The target is a DUF2007 domain-containing protein from Ancylomarina, and the sequence used here may be just one domain of it. The binder is a nanobody (VHH), numbered sequentially along its chain rather than by an antibody scheme.

Target sequence: MTEGKESVCVFKGSIIDVNYYMECLDEIGISSIIKDDFQSGIHAGFIGGSPEAIELLVDMDNAEKALECIKGLQE

Starting nanobody: EVQLVESGGGLVQPGRSLTLSCAASGFSVSTYNMGWYRQAPGKQRELVAAILRYVIYYADSVKGRFTISRDNAKNSIYLQMNSLRPEDTALYYCAAIQRRRGTDEYWGQGTQVTVSS

A model of the two together, with the target as the first chain:
């Protein structure tokens, strides 16, 4: 079984905050995704669970840089 | 000059549908996070639906009944409200939701939706 890149969670919180951090990570060249099982009838993406418990994932190789960026935006 | 102008509210019977419209000027709806909030008497304002850059969000209370959409050519967003219930009664606001820390938020004046027999 061939394993792909590992993803790690760098933020868990509201969908508004997650979306904001995705924008900011995109600006510094870091791709990110939302951990989601399914979201029926929704455009643009999948959202699972509570809208206040959304997990933002990045590639392991970008994790440290992403965490520092997000931490700076929270202050 | 930034403006958001809501329309389409009214008095309707339970089970009926309404379409709310929000016309924006002074900025492009395609470049902002846009959403619909509502506030019922004695309650806090709550986010009902949002078109964010990477996701579309619906509150659990309206999921499957309400649909948010965007028309870039008309610089407008809409809220299609189906299967309306008395608890959907509220003042509905169109908003440009904060996109980045320090970015201004813009709000309309609101349009009243009343669902009653």
């Amino acid at each position: 079984m061939t394993e792909g890149k590992e993803s790690v969670c760098v933020f868990k919180g509201s969908i508004i905050d997650v979306n904001y951090y995705m924008e900011c990570l995109d600006e510094i060249g870091i791709s990110s995704i939302i951990k989601d099982d399914f979201q029926s009838g929704i455009h643009a993406g999948f959202i699972g669970g509570s809208p206040e418990a959304i997990e933002l994932l990045v590639d392991m190789d970008n994790a440290e840089k992403a965490l520092e960026c997000i931490k700076g935006l929270q202050e | 000059e930034v403006q958001l102008v809501e329309s389409g509210g009214g008095l309707v019977q339970p089970g009926r549908s309404l379409t709310l419209s929000c016309a924006a000027s002074g900025f492009s709806v395609s470049t902002y996070n846009m959403g619909w909030y509502r506030q019922a008497p004695g309650k806090q304002r709550e986010l009902v639906a949002a078109i964010l850059r990477y996701v579309i969000y619906y509150a659990d209370s309206v999921k499957g009944r309400f649909t948010i959409s965007r028309d870039n050519a008309k610089n407008s967003i809409y809220l299609q409200m189906n299967s309306l219930r008395p608890e959907d009664t509220a003042l509905y606001y169109c908003a440009a939701i904060q996109r980045r820390r320090g970015t201004d938020e813009y709000w309309g004046q609101g349009t009243q939706v009343t669902v009653s027999s």

The site on the target has a helical part and a loop part. The helical part carries hydrophobic and aromatic residues (I15, I16, Y20, Y21, M22), the polar N19 and the acidic D17, E23 and D26. The loops contribute I34 and a glycine-rich stretch from G45 to P51.

All structures, and all judgments of whether a mutation strengthens, weakens or preserves binding, are computed rather than measured. Each mutant is made from and compared with the baseline, the best design up to that point.

## Mutant 1

S28→T + E105→Y alters CDR1 and CDR3 of the starting nanobody, which has no reliable pose from which to read contacts. The mutant is predicted to bind far better and becomes the baseline. T28 makes no lasting contact, and Y105 only grazes target I16. Removing a negative charge near an acidic helix may help, but these contacts do not explain so large a gain.

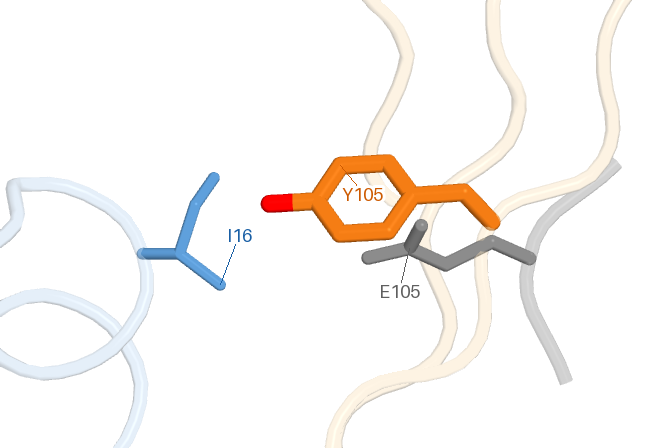
E105→Y beside target I16, with the old binder laid onto the new pose; the old side chain is gray, the new one orange and target residues blue. Each close-up shows one of several predicted models, with close polar atoms joined by dashes; the text counts only contacts that most of the models share.

## Mutant 2

L52→D + Y54→T + I56→T + R99→K spans CDR2 and CDR3. In the baseline, L52 rests on target I15, I16 and N19, Y54 on target M22, E23 and D26, and I56 on target F46, while R99 forms a salt bridge with target D17. Predicted binding is far worse, and the baseline stands. The nanobody docks differently, with K99 now paired with target D26. A carboxylate at position 52 would plausibly suit the target's isoleucines poorly, though its effect is not isolated.

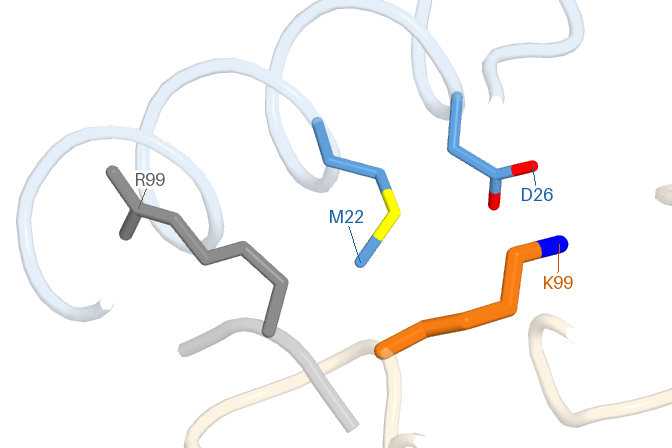
R99→K with target M22 and D26, the old binder laid onto the new pose.

## Mutant 3

I56→Q + R99→L replaces the isoleucine against target F46 and the arginine that lies along target I16 and Y20 and pairs with D17. This mutant is predicted to bind far worse and is dropped. Q56 preserves the isoleucine's contacts, but L99 keeps only target Y20, and binder R100 loses its backbone hydrogen bond to that residue. The losses in CDR3 are the likelier cause.

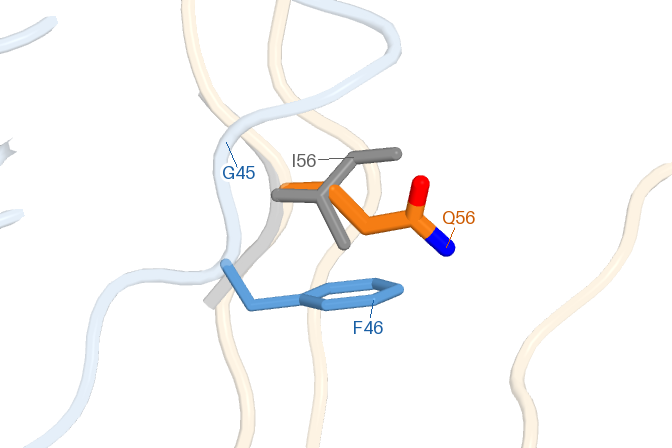
I56→Q beside target G45 and F46.

## Mutant 4

Y54→H + V55→I changes neighbours in CDR2. Y54 lies on the helix and hydrogen-bonds to target D26, while V55 sits among target I15, I34 and I47. The pair is predicted to bind far worse and is not kept. No dependable pose emerges. Histidine may be too short to reach target D26, or isoleucine may crowd the valine's niche.

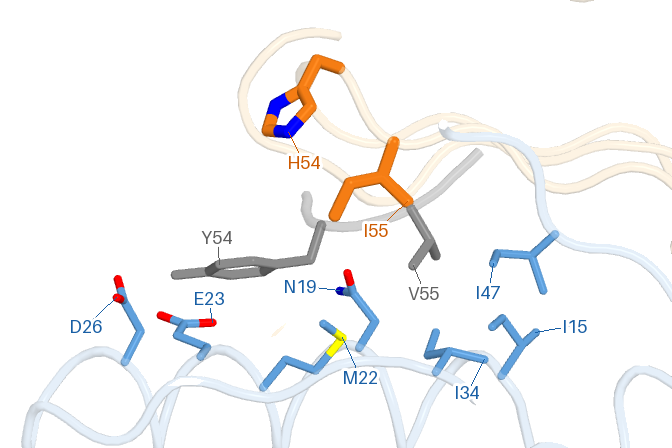
V55→I and Y54→H laid onto the earlier pose, with target I15, M22, D26, I34 and I47.

## Mutant 5

L52→G + Y54→F + I56→F + I97→L alters three CDR2 contacts with the helix and target F46, along with I97, which touches target I16. Binding is predicted to be far worse, so the baseline remains. The mutant cannot be placed with confidence. Glycine removes a hydrophobic side chain and phenylalanine lacks the hydroxyl to bond with target D26, so either could contribute.

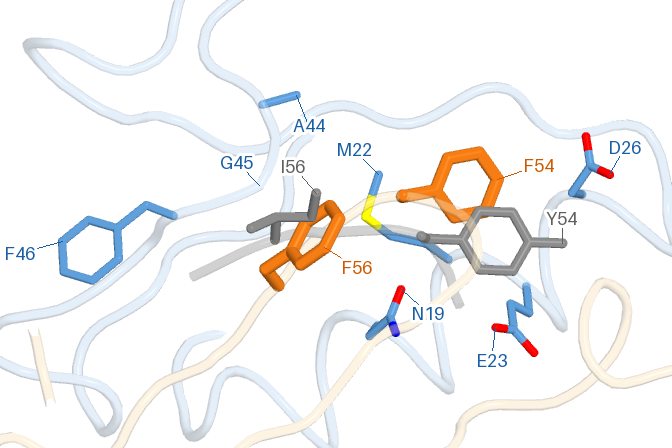
Y54→F and I56→F with target N19, M22, E23, D26 and A44 to F46.

## Mutant 6

R53→T + Y54→H + I56→M + Y57→F lies wholly in CDR2. R53 forms a salt bridge with target E23, Y54 bonds to target D26, and I56 touches target F46. Y57 lies against target I47, G48 and P51 and hydrogen-bonds to the G49 backbone. The mutant is predicted to bind worse and is set aside.

T53 makes a neutral hydrogen bond in place of the salt bridge, H54 loses target D26, and F57 loses the bond to target G49. A new backbone bond from M56 to target G45 and wider packing by F57 apparently fail to compensate.

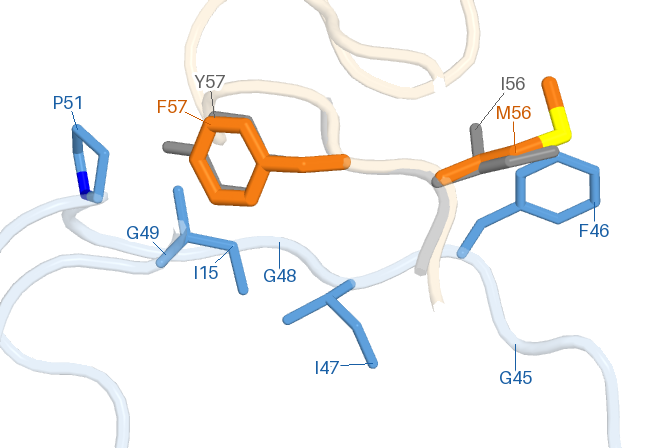
Y57→F and I56→M with target I15, G45 to G49 and P51.

## Mutant 7

In Y32→A + R53→K + Q98→E + D104→T, only R53 starts with steady contacts, a backbone hydrogen bond to target N19 and packing and a salt bridge with target E23. The mutant is predicted to bind better, and all four mutations enter the baseline. K53, still positive, reproduces the arginine's contacts, and the other three remain out of steady contact. The interface therefore offers no clear reason for the gain.

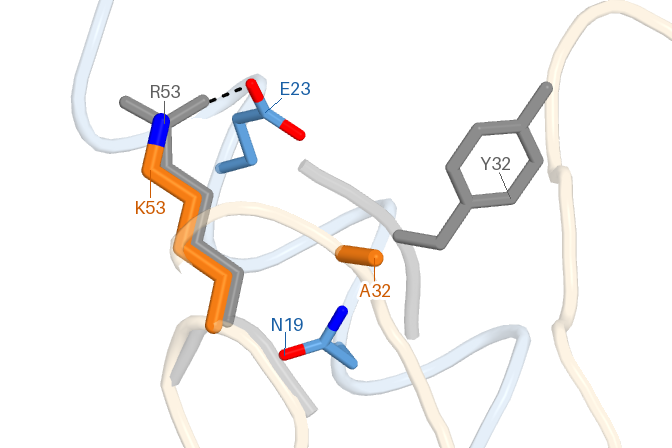
R53→K and Y32→A, shown with target N19 and E23.

## Mutant 8

L52→T + Y57→H replaces the leucine on target I15, I16 and N19 and the tyrosine spanning target I15 and the glycine-rich loop. The prediction is far worse binding, and neither mutation is kept. The pose becomes uncertain. Both new side chains are smaller and more polar, so they may cover the surface around target I15 less well.

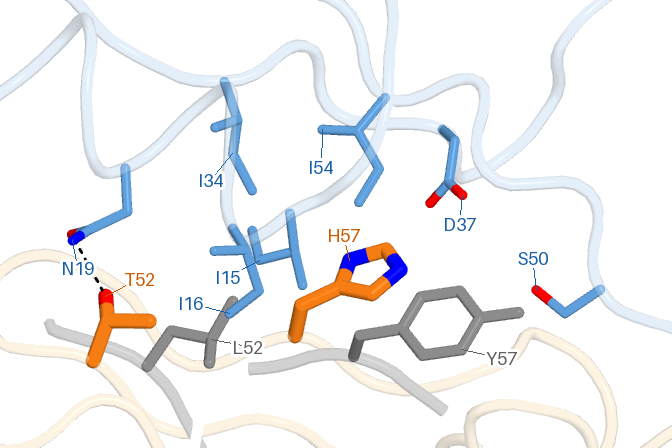
Y57→H and L52→T with target I15, I16, N19, I34, D37, S50 and I54.

## Mutant 9

L52→Q + Y54→K + V55→I + R100→L changes two residues on the helix, the valine beside target I34, and R100, whose backbone bonds to target Y20. It is predicted to bind far worse and is discarded. There is no trustworthy pose to inspect, but flexible polar side chains at 52 and 54 probably replace the original packing poorly.

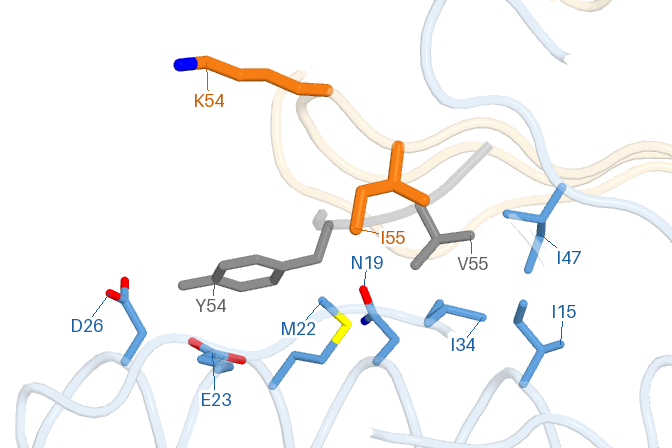
V55→I and Y54→K laid onto the earlier pose, with target I15, M22, E23, D26, I34 and I47.

## Mutant 10

V55→L + I56→E + Y57→F + R99→L affects three residues along the target loop around I47, plus the partner of target D17. Predicted binding falls sharply, leaving the baseline unchanged. L55 touches more of the target, but E56 leaves target F46, F57 cannot bond to target G49, and L99 has no charge to pair. Binder R100 again loses target Y20. Extra hydrophobic contact seems not to offset these losses.

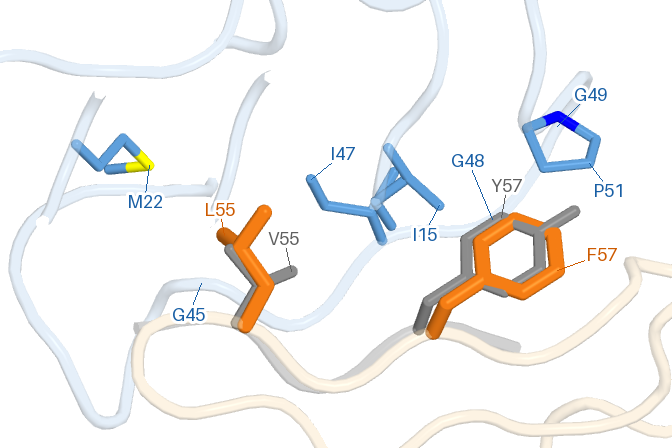
V55→L and Y57→F with target I15, M22, G45, I47 to G49 and P51.

## Mutant 11

N33→Q + K53→Q + Y54→R + I97→W replaces residues that engage target N19, E23, D26 and I16, respectively. The mutant is predicted to bind far worse and is not carried forward. It adopts another pose, with Q33 against target I33 and I34, Q53 bonded to target S31, and R54 without a steady partner. Disturbing so many helix contacts at once probably undermines the earlier arrangement.

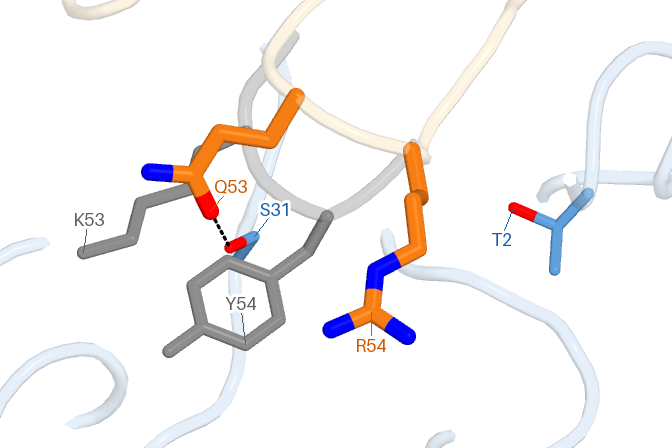
Y54→R and K53→Q with target T2 and S31, the old binder laid onto the new pose.

## Mutant 12

Y54→L + Y57→A removes the tyrosines that hydrogen-bond to target D26 and G49. The result is far worse predicted binding, and the baseline holds. L54 still touches target M22 and E23 but misses D26, and A57 retains only target I15. The pose shifts, and V55 loses target I34 and I47, which suggests that the tyrosines also help seat their neighbours.

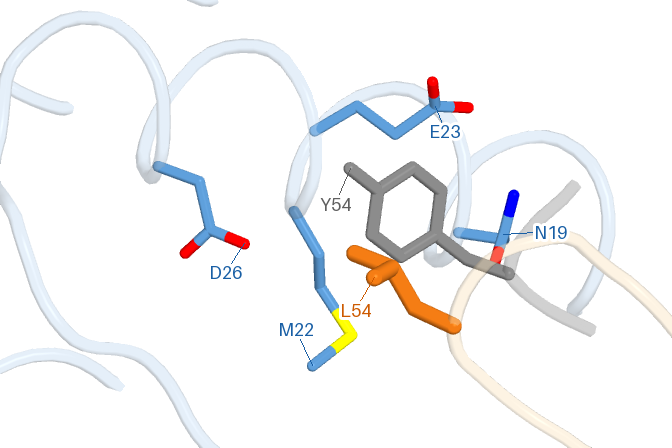
Y54→L with target N19, M22, E23 and D26.

## Mutant 13

I56→T + Y58→I changes two residues that lean on target F46 and pair with target I47, backbone to backbone. The mutant is predicted to bind about as well as the baseline, which is retained. Both backbone bonds survive, although I58 no longer touches target F46. Main-chain pairing depends little on side-chain identity, which probably explains the tolerance.

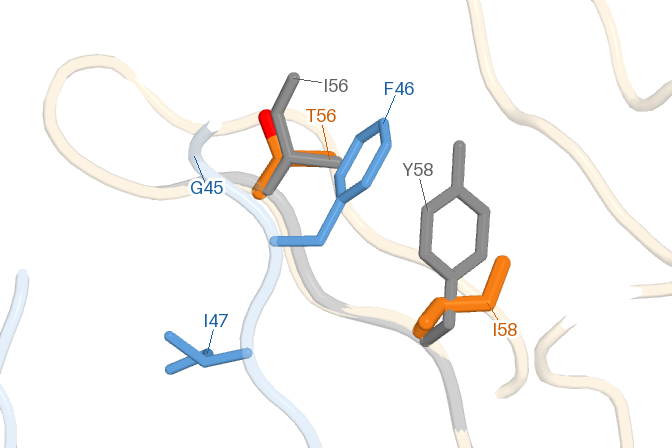
I56→T and Y58→I along target G45, F46 and I47.

## Mutant 14

L52→K + Y54→N + Y57→V + Y58→N replaces two residues facing the helix and two facing the glycine-rich loop. It is predicted to bind far worse and is rejected. No pose is well defined. The likely cost is the loss of hydrophobic and aromatic surface on both parts of the site.

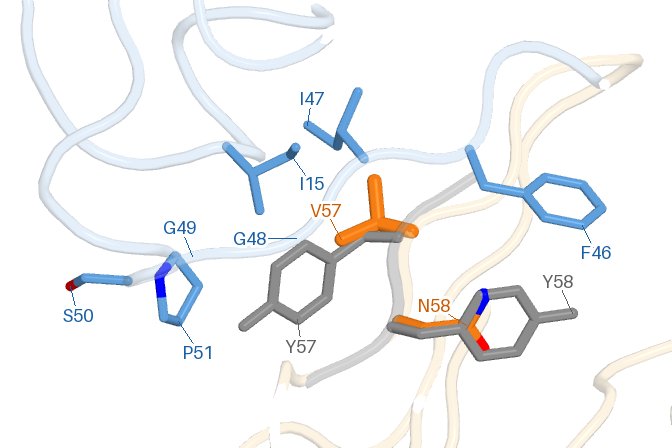
Y57→V and Y58→N laid onto the earlier pose, with target I15 and F46 to P51.

## Mutant 15

Y58→L + T103→I alters the tyrosine on target F46 and a threonine that just brushes target I16 and D17. Predicted binding is essentially unchanged, and the baseline stays. L58 keeps the tyrosine's contacts. I103 and Y105 now pack against target I16 while L52 and R99 let go of it, so contact there seems merely redistributed.

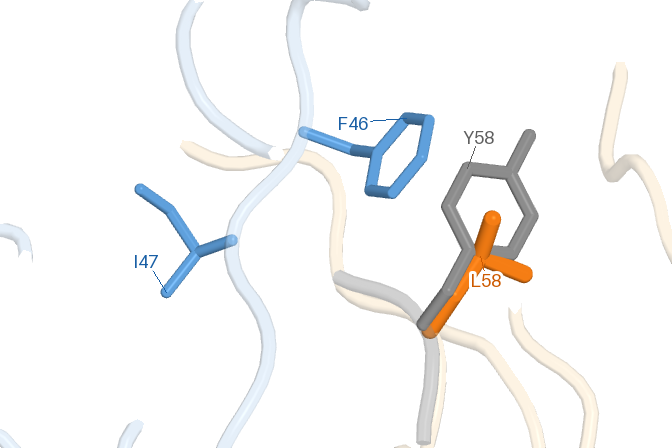
Y58→L beside target F46 and I47.

## Mutant 16

A32→Y + V55→P + G102→I + T104→E involves just one steady contact residue, V55, which touches target I15, I34 and I47. The mutant is predicted to bind far worse and is dropped. P55 loses target I15, I102 scarcely reaches target D17, and Y32 and E104 have no steady partners. Proline may strain CDR2, but the mutant also restores the tyrosine at 32 and the negative charge at 104 that mutant 7 removes.

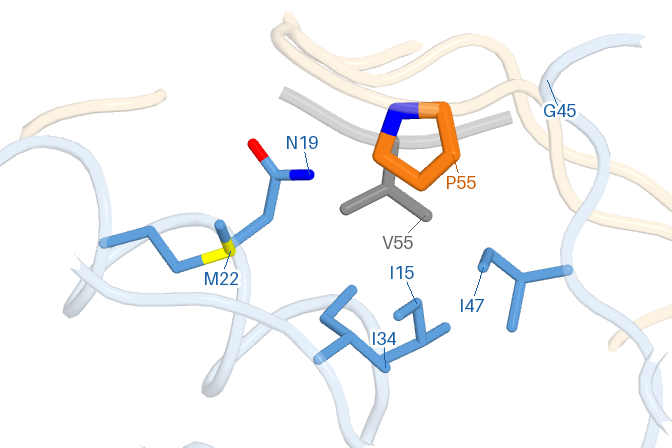
V55→P among target I15, N19, M22, I34, G45 and I47.

## Mutant 17

E98→Q + G102→H changes two CDR3 residues with no lasting target contact. Binding is predicted to stay about the same, and neither mutation is adopted. Neither new residue engages the target, although binder K63 gains contact with target F46. Reversing Q98→E at no evident cost suggests that it matters little to the gain in mutant 7.

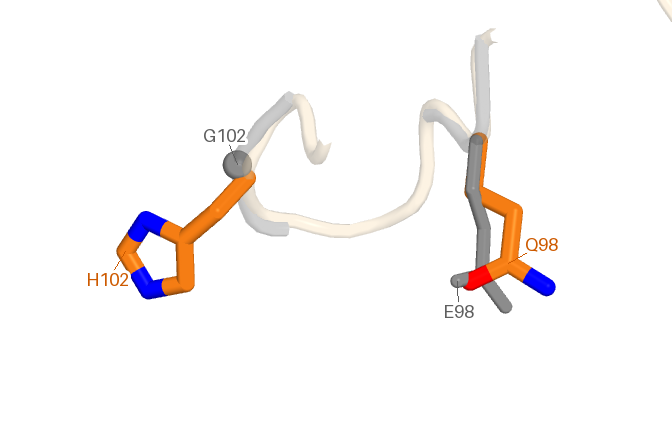
E98→Q and G102→H, with no target residue near enough to draw.

## Mutant 18

Y54→F + Y57→K + I97→M + R100→I replaces residues that contact target D26, G49, I16 and Y20, respectively. This combination is predicted to bind far worse, and the baseline is kept. The nanobody has no convincing placement. Losing both tyrosine hydroxyls and the ring at 57 is a plausible cause, though the CDR3 mutations may contribute.

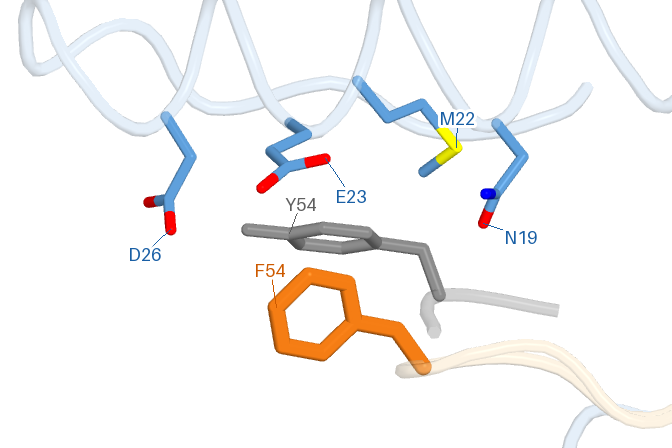
Y54→F laid onto the earlier pose, with target N19, M22, E23 and D26.

## Mutant 19

N33→Q + R99→M alters a hydrogen-bond partner of target N19 and the salt-bridge partner of target D17. The mutant is predicted to bind far worse and is not retained. Q33 still bonds to target N19, and M99 still lies on target I16 and Y20. The salt bridge is the one evident loss, which points to the charge at 99, although a cost from the longer Q33 cannot be excluded.

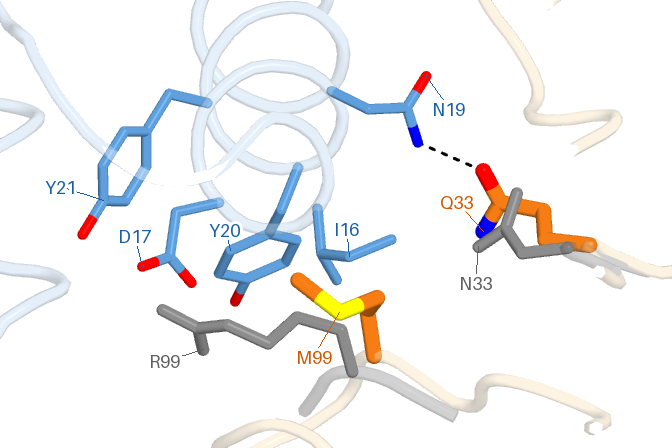
R99→M and N33→Q with target I16, D17, N19, Y20 and Y21.

## What the predictions favor

The best design overall is mutant 7, which carries S28→T + Y32→A + R53→K + Q98→E + D104→T + E105→Y. It is predicted to bind far better than the start, and its modelled interface is moderately confident.

Final nanobody: EVQLVESGGGLVQPGRSLTLSCAASGFTVSTANMGWYRQAPGKQRELVAAILKYVIYYADSVKGRFTISRDNAKNSIYLQMNSLRPEDTALYYCAAIERRRGTTYYWGQGTQVTVSS

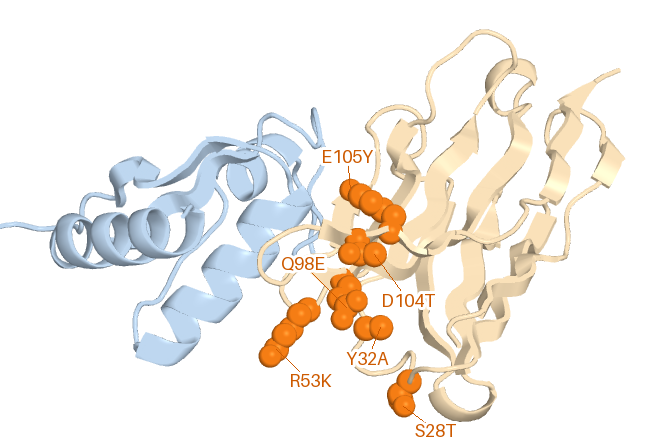
The final complex, with the target pale blue, the binder pale orange and side chains that differ from the start as orange spheres.

The retained mutations lie mostly outside the main contacts, and their benefit remains unexplained. CDR2 carries most of the interface, supported by CDR3, by N33 on target N19, and by framework residues L47 and D60 on target P51 and G49. Because every mutant combines mutations, preferences at single positions are inferences.

Against the hydrophobic surface of target I15, I16, I34 and I47, the predictions favor the aliphatic side chains of binder L52, V55 and I97. They favor tyrosine at 54 and 57, where the rings pack and the hydroxyls can reach target D26 and the G49 backbone. They also favor positive partners for the helix, with lysine or arginine at 53 for target E23 and arginine at 99 for target D17.

Binder positions 56 and 58 bond to target I47 through the backbone and allow more freedom, accepting threonine at 56 and leucine or isoleucine at 58. The predictions argue against glycine or polar residues at 52, proline at 55, replacing the tyrosine at 54 or 57, and trading the charge at 99 for hydrophobic contact alone.